The binder covers a face of beta strands and their adjoining loops on a thioesterase domain-containing protein from Actinomycetes. It is an 87-residue helical minibinder that meets this surface mainly with its second and third helices.

Target sequence: MTDTDHNFLTTIGAPLPQADDGHATLTMDADDRHLNDAGTVHGGLLATLVDTTMGAAILSVVDDETPATSQLTVTYLRPGKPGPLTVTATVRKRGDRLTICEAEVKQDGKSLVHALATFALKEN

Starting binder sequence: SEEELEELIKELFPDGEEELRENLMIILKILLKVLKEFKEIGSSDSTIEDVIDTYFQQVKQVLKQFGEEISEEDMQKLKELILKNLQ

Computed backbone of the complex, before any changes:
Amino acid sequence: MTDTDHNFLTTIGAPLPQADDGHATLTMDADDRHLNDAGTVHGGLLATLVDTTMGAAILSVVDDETPATSQLTVTYLRPGKPGPLTVTATVRKRGDRLTICEAEVKQDGKSLVHALATFALKEN
Amino acid sequence: SEEELEELIKELFPDGEEELRENLMIILKILLKVLKEFKEIGSSDSTIEDVIDTYFQQVKQVLKQFGEEISEEDMQKLKELILKNLQ
């Protein structure tokens, strides 16, 4: 909790995701600090946002388990530009052995990135 | 159609766990949704193939977690069915 206030998300200017019942959202404004050399939003930023938001969605439906990303697939559909980004994540299936989560970053109503992650949930 | 995908998954893994088949169907449905967006953007056939191959690495990992595997021949059947459903 307190350590997350000085972590990677704070460094990039991202708020904590809001999560409930296997759904999470995060909004942030991309600015010049978040751009690659071509002037579009850095793909690494987008990947970080979906990974973080999916983690929050999963944490909202587990109790004594610590999810760790087993596989993360990020598919880049469109370039991002400075301005508002909306990230959503949804737990699609919570199974006994695997949990499947889906996420998306949108800008101006269009998907920039789609993500799929599988998480192995092991008891601590 | 999604029904055809479900029938193939049952054929390939008839004694497999229900969770395995459910996970595979979820992943394949998501793949179809993503591929349709790539087609709307006008992406090349090689880009479509690369996305399929990427998702199939996830499929292989899921199969491994359930103690299953898939032959290259059967993987190709699945890929052809995905492409058919994409039109």

All structures and binding outcomes here are computed, reflecting a model's judgment of the interface rather than any measurement. Every swap is in the binder, and each trial is compared with the baseline, the best design so far.

Trial 1. What happens with Lys33 to His, Ile41 to Asp and Gln61 to Leu?

Result: Predicted affinity falls sharply, and the baseline stays. In helix 2, Lys33 forms a salt bridge with target Glu102, which His only grazes. Asp41 gains a bridge to target Arg78, and Leu61 keeps the contact with target Gln71. The lost bridge may matter, but no swap is tested alone.

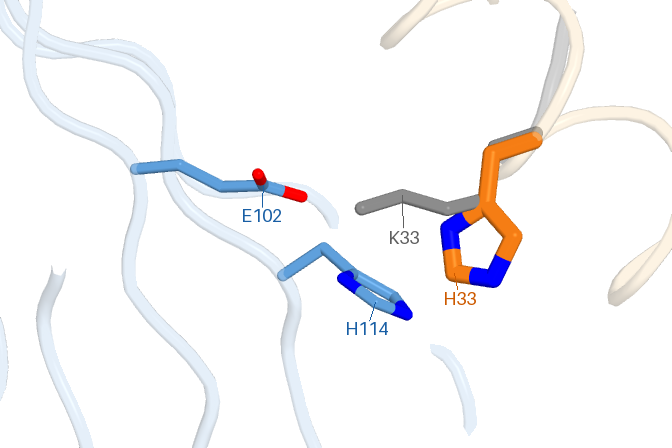
Lys33 to His near target Glu102 and His114, with the old side chain gray, the new one orange and target residues blue. The close-ups each come from a single predicted structure, whose polar contacts are dashed; the text goes by what most predictions agree on, which may be fewer bonds.

Trial 2. What does Glu22 to Arg do?

Result: It is predicted to weaken binding and is dropped. Glu22, in helix 2, pairs with target Lys93. Arg puts a positive charge beside that lysine, probably turning attraction into repulsion.

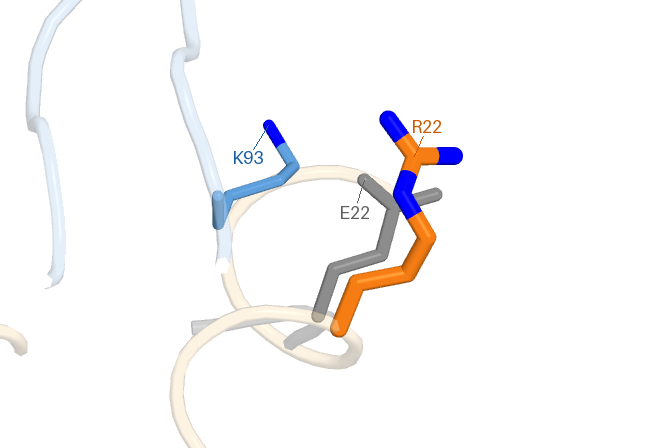
Glu22 to Arg near target Lys93.

Trial 3. How do Ile41 to Val, Tyr55 to Ala and Phe66 to Pro fare?

Result: They come out far behind in the prediction and are discarded. In helix 3, Tyr55 lies against target Thr73 and Leu116 and hydrogen-bonds to His114, while Phe66 rests on target Arg97. Neither replacement holds a steady contact, and proline can disrupt a helix. These losses likely outweigh Val41's closer contact with target Arg78.

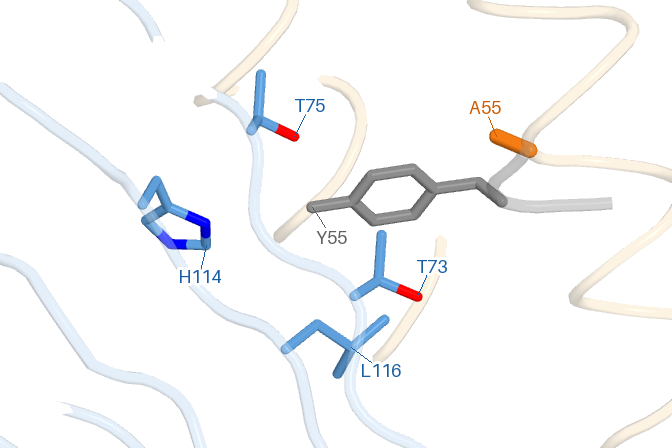
Tyr55 to Ala near target Thr73, Thr75, His114 and Leu116.

Trial 4. What follows from Thr54 to Gln, Gln58 to Met, Gln61 to Gly and Gln65 to Leu?

Result: The design ranks higher and becomes the baseline. All are in helix 3. Gln54 reaches further than Thr, hydrogen-bonding to target Thr75 and the Val74 backbone. Met58 gives up hydrogen bonds to target Thr73 and Leu116 but lies along Gln71, Leu72 and Leu116, where a flexible nonpolar chain may fit well. Gly61 loses most contact with target Gln71, and Leu65 keeps its predecessor's partners. The credit cannot be divided.

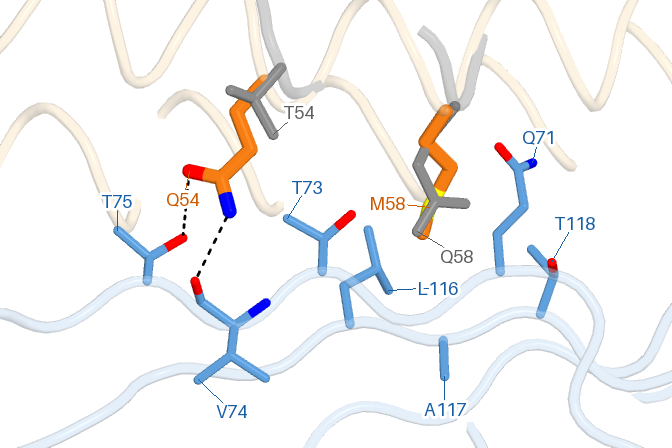
Gln58 to Met and Thr54 to Gln near target Gln71, Thr73, Val74, Thr75 and Leu116.

Trial 5. What about Glu19 to Gln, Glu22 to Leu, Glu37 to Pro and Phe66 to Tyr?

Result: A large drop in predicted affinity leaves the baseline in place. Glu19, in helix 2, hydrogen-bonds to the backbone of the target loop at Asp96, Arg97 and Leu98; Gln bonds to target Lys93 instead. Leu22 cannot form a salt bridge, and Pro37 loses target Leu77 and may bend the helix. Any of these could outweigh Tyr66's new hydrogen bond to target Asp96.

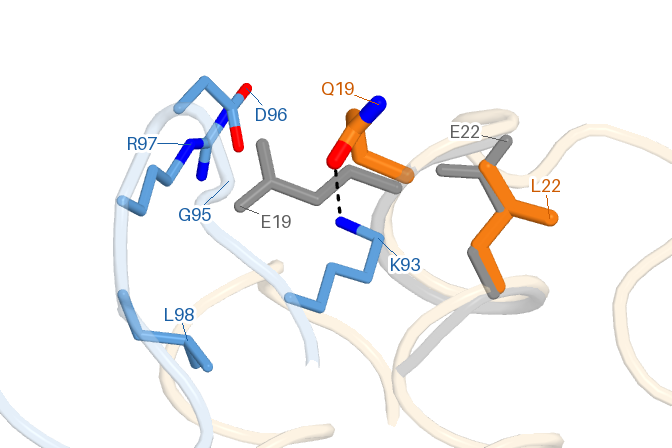
Glu19 to Gln and Glu22 to Leu near target Lys93 and the Gly95 to Leu98 loop.

Trial 6. Does Leu65 to Gly make a difference?

Result: Predicted binding is about the same, so Leu stays. Gly loses the contact with target Leu98 but keeps the backbone hydrogen bond to Arg97, suggesting that this side chain adds little.

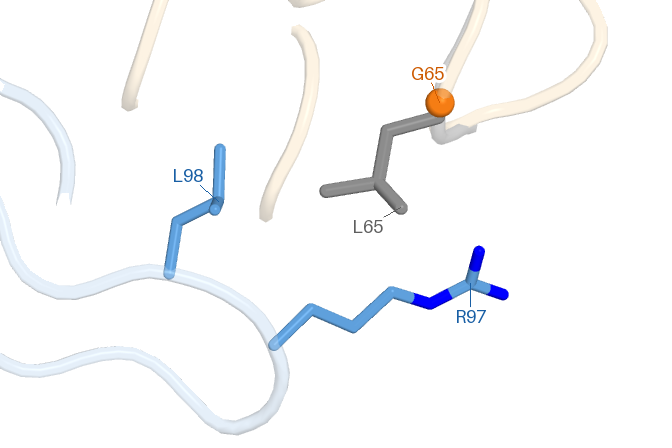
Leu65 to Gly near target Arg97 and Leu98.

Trial 7. What is the effect of Asn23 to Gly?

Result: This swap is predicted to strengthen binding and joins the baseline. Asn23 sits against target Ile100, which Gly only brushes. However, binder Glu19, Ile26 and Ile27 gain contacts with target Lys93, Arg92 and Ile100, respectively. Removing the side chain may let helix 2 settle closer.

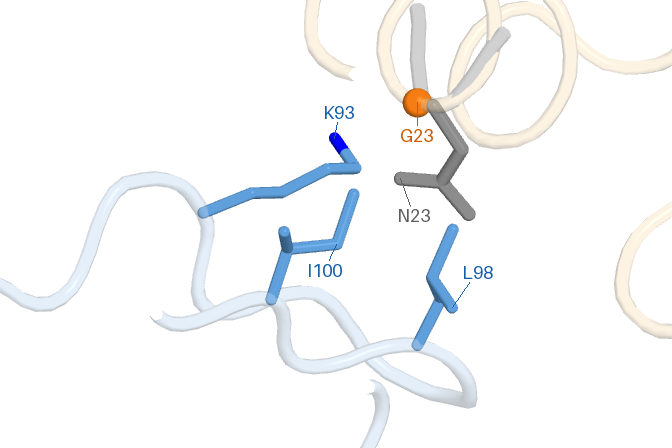
Asn23 to Gly near target Lys93, Leu98 and Ile100.

Trial 8. How do Glu37 to Tyr, Phe38 to Met and Lys64 to Gln compare?

Result: They come out ahead in the prediction and are all kept. Tyr37 stays against target Leu77 and hydrogen-bonds to Arg78, removing a negative charge near target Glu104. Met38 retains target Thr75 but leaves Leu77, which binder Ile41 now meets. Position 64 has no steady contact either way, and Gln54 loses its bond to target Val74. Better packing along helix 2 is a possible explanation.

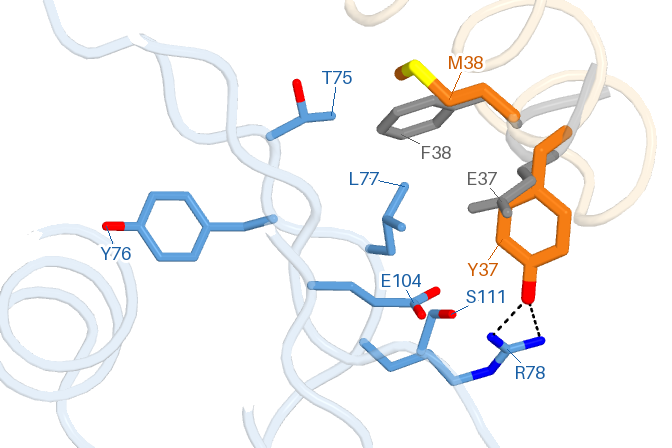
Glu37 to Tyr and Phe38 to Met near target Thr75, Leu77, Arg78 and Glu104.

Trial 9. What does Ile30 to Val change?

Result: The ranking holds level, and Ile remains. Both branched nonpolar side chains touch target Glu102 and Leu116, so Ile's extra carbon seems dispensable.

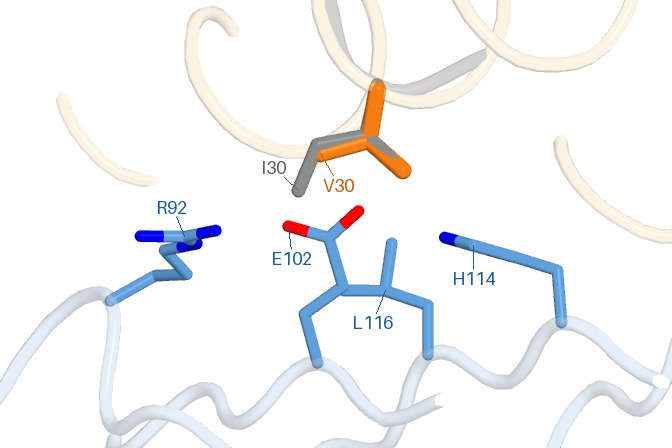
Ile30 to Val near target Glu102 and Leu116.

Trial 10. Where do Glu19 to Asp, Val34 to Arg and Met58 to Asn lead?

Result: The design ranks much lower and is set aside. Asp19 bridges to target Lys93 but loses the hydrogen bonds to the loop backbone, perhaps because it is too short. Arg34 loses Val's contact with target Thr75. Asn58 hydrogen-bonds to target Thr118 but leaves Leu116 and Ala117. Each could contribute.

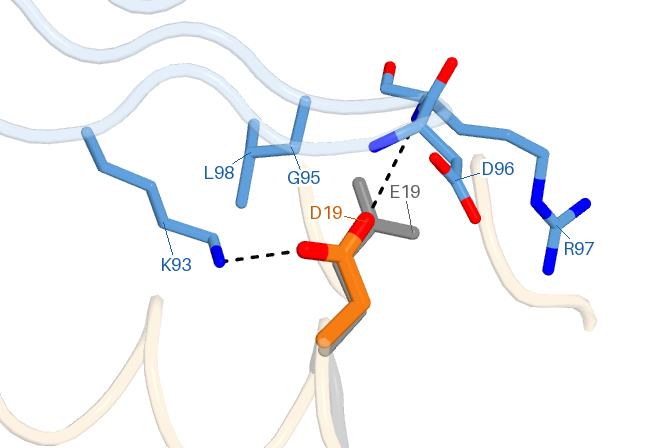
Glu19 to Asp near target Lys93 and the Gly95 to Leu98 loop.

Trial 11. How does Gly23 to Gln perform?

Result: Predicted affinity falls, so Gly stays. Gln adds contact with target Ile100 and a hydrogen bond to the Leu98 backbone, yet binder Ile26, Met58 and Phe66 each lose a partner. As with Asn, bulk here may keep the surrounding surfaces apart.

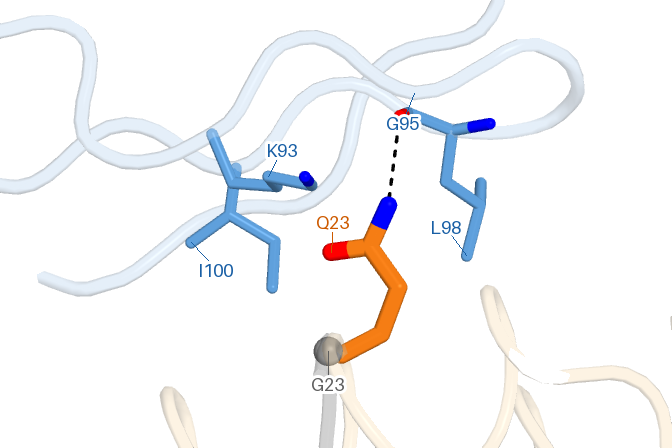
Gly23 to Gln near target Leu98 and Ile100.

Trial 12. What comes of Ile30 to Gln, Val62 to Gly and Phe66 to Glu?

Result: They are predicted to weaken binding greatly and are not kept. Gln30 retains target Leu116 but loses Glu102. Gly62 and Glu66 scarcely reach target Leu98, which Val and Phe cover, and binder Glu17 and Glu19 lose bonds to target Arg97. Stripping nonpolar cover plausibly loosens the hold on this loop.

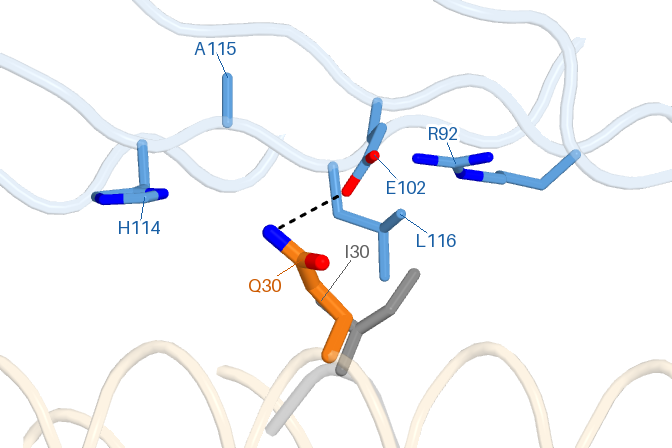
Ile30 to Gln near target Glu102 and Leu116.

Trial 13. What happens with Glu19 to Met, Ile41 to Thr, Gly61 to Phe and Phe66 to Thr?

Result: The set falls far behind in the prediction, and the baseline stands. Met19 touches target Arg97 and Leu98 but cannot reproduce Glu's hydrogen bonds. Thr41 loses target Leu77, and Thr66 loses the loop. Phe61's added contact with target Gln71 apparently cannot compensate.

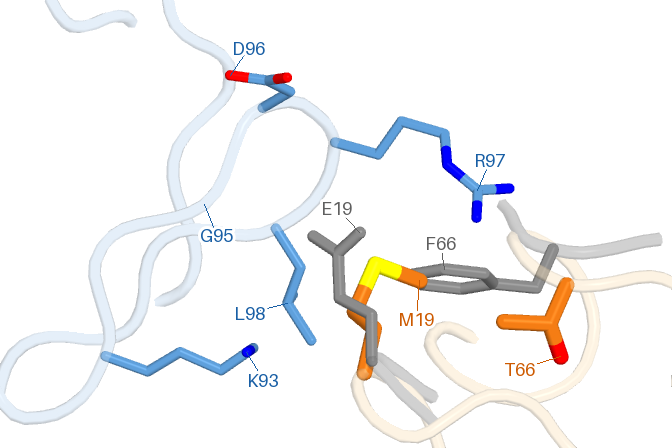
Glu19 to Met and Phe66 to Thr near the target's Gly95 to Leu98 loop.

Trial 14. Do Leu5 to Ile, Ile30 to Thr and Tyr37 to Glu matter?

Result: Predicted affinity is essentially unchanged, and none is adopted. Position 5, in helix 1, makes no steady target contact. Thr30 loses target Glu102 but still meets Leu116. Glu37 keeps target Leu77 and replaces the hydrogen bond to Arg78 with a salt bridge, perhaps an even trade.

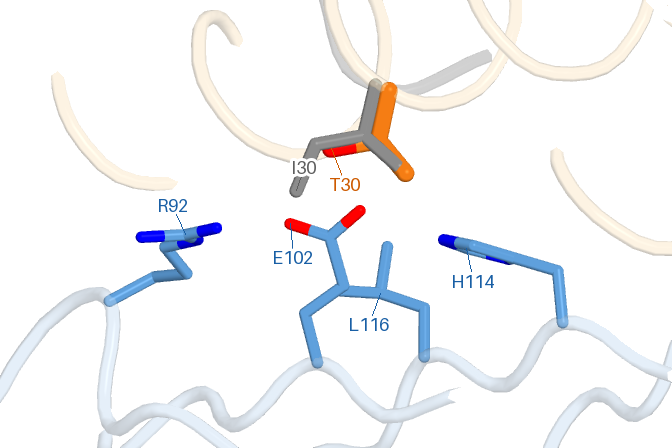
Ile30 to Thr near target Glu102 and Leu116.

Trial 15. What about Gly23 to Gln, Ile30 to Tyr, Met58 to Phe and Phe66 to Glu?

Result: This combination ranks lower and is dropped. Tyr30 adds hydrogen bonds to target His114 and the Ala103 backbone, and Phe58 adds contact with target Thr73. Glu66 still touches the loop, but binder Glu17 and Glu19 lose bonds to target Arg97. Gln23, again against target Ile100, ranks lower on its own, so the aromatic swaps may not be responsible.

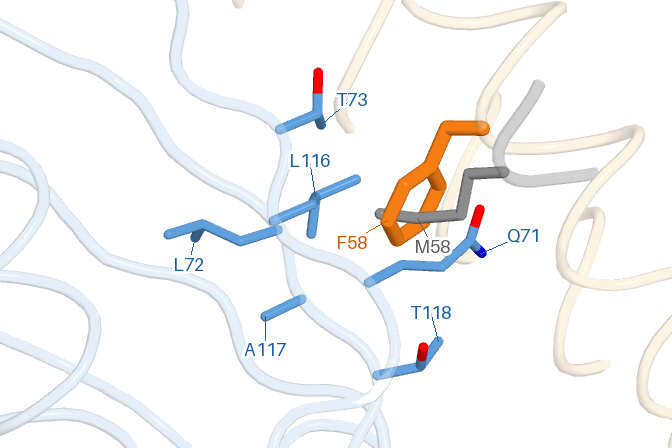
Met58 to Phe near target Gln71, Thr73, Leu116, Ala117 and Thr118.

Trial 16. How do Glu17 to Ile, Glu22 to Ser and Ile41 to Gln fare?

Result: They roughly tie with the baseline in the prediction, so it stays. Ile17, in a binder loop, gives up the salt bridge to target Arg97. Ser22 hydrogen-bonds to target Lys93 in place of a bridge, and Gln41 trades target Leu77 for a hydrogen bond to Arg78. Neither bridge appears essential.

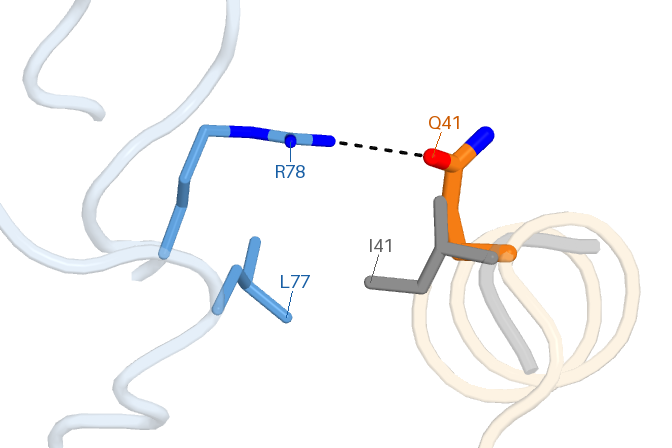
Ile41 to Gln near target Leu77 and Arg78.

Trial 17. What is the effect of Glu2 to Asn, Tyr37 to Glu and Lys77 to Glu?

Result: Predicted binding barely moves, and the baseline is retained. Binder positions 2 and 77, in helices 1 and 4, have no steady target contact. Glu37 loses target Leu77 but again bridges to Arg78, suggesting that Tyr alone does not explain the gain in trial 8.

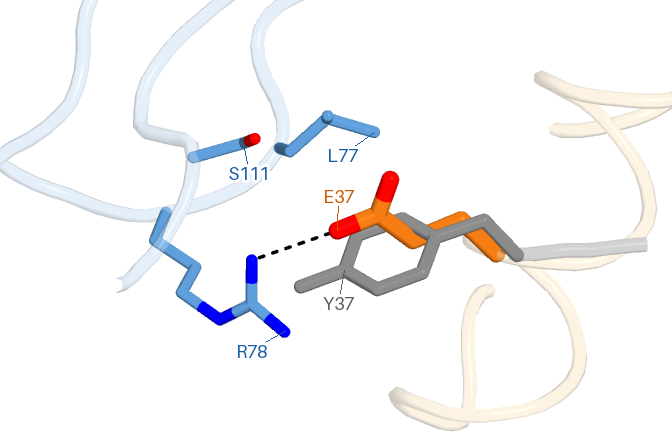
Tyr37 to Glu near target Leu77 and Arg78.

The best design comes from trial 8 and also carries the swaps of trials 4 and 7. It ranks far above the start, with a confidently predicted interface.

Final binder sequence: SEEELEELIKELFPDGEEELREGLMIILKILLKVLKYMKEIGSSDSTIEDVIDQYFQMVKGVLQLFGEEISEEDMQKLKELILKNLQ

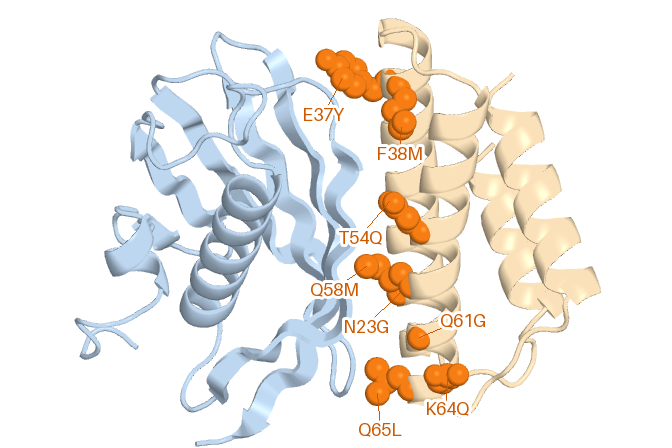
The final complex, with the target pale blue, the binder pale orange and side chains that differ from the start as orange spheres.

The predictions favor a close-fitting, largely nonpolar center. Binder Ile26, Ile27, Ile30, Val34 and Met38 cover the strands around target Ile100, Leu116 and Thr75, while Tyr55 and Met58 lie around target Thr73, Gln71 and Leu116. Position 23 does best as Gly, and position 30 accepts Ile, Val or, alongside other swaps, Thr.

At the target's Gly95 to Leu98 loop, they favor Glu19 for backbone hydrogen bonds, with Val62 and Phe66 as nonpolar cover. Every design that replaces one of these, or Tyr55, ranks lower, though always with other swaps present. At the edges, they favor Glu or Ser at 22 facing target Lys93, Tyr or Glu at 37 facing target Arg78, and tentatively Lys33 facing target Glu102.

The predictions argue against Arg at 22, Asn or Gln at 23 and, less directly, proline in the contacting helices. An added hydrogen bond does not guarantee higher predicted affinity, particularly when neighboring residues lose contact.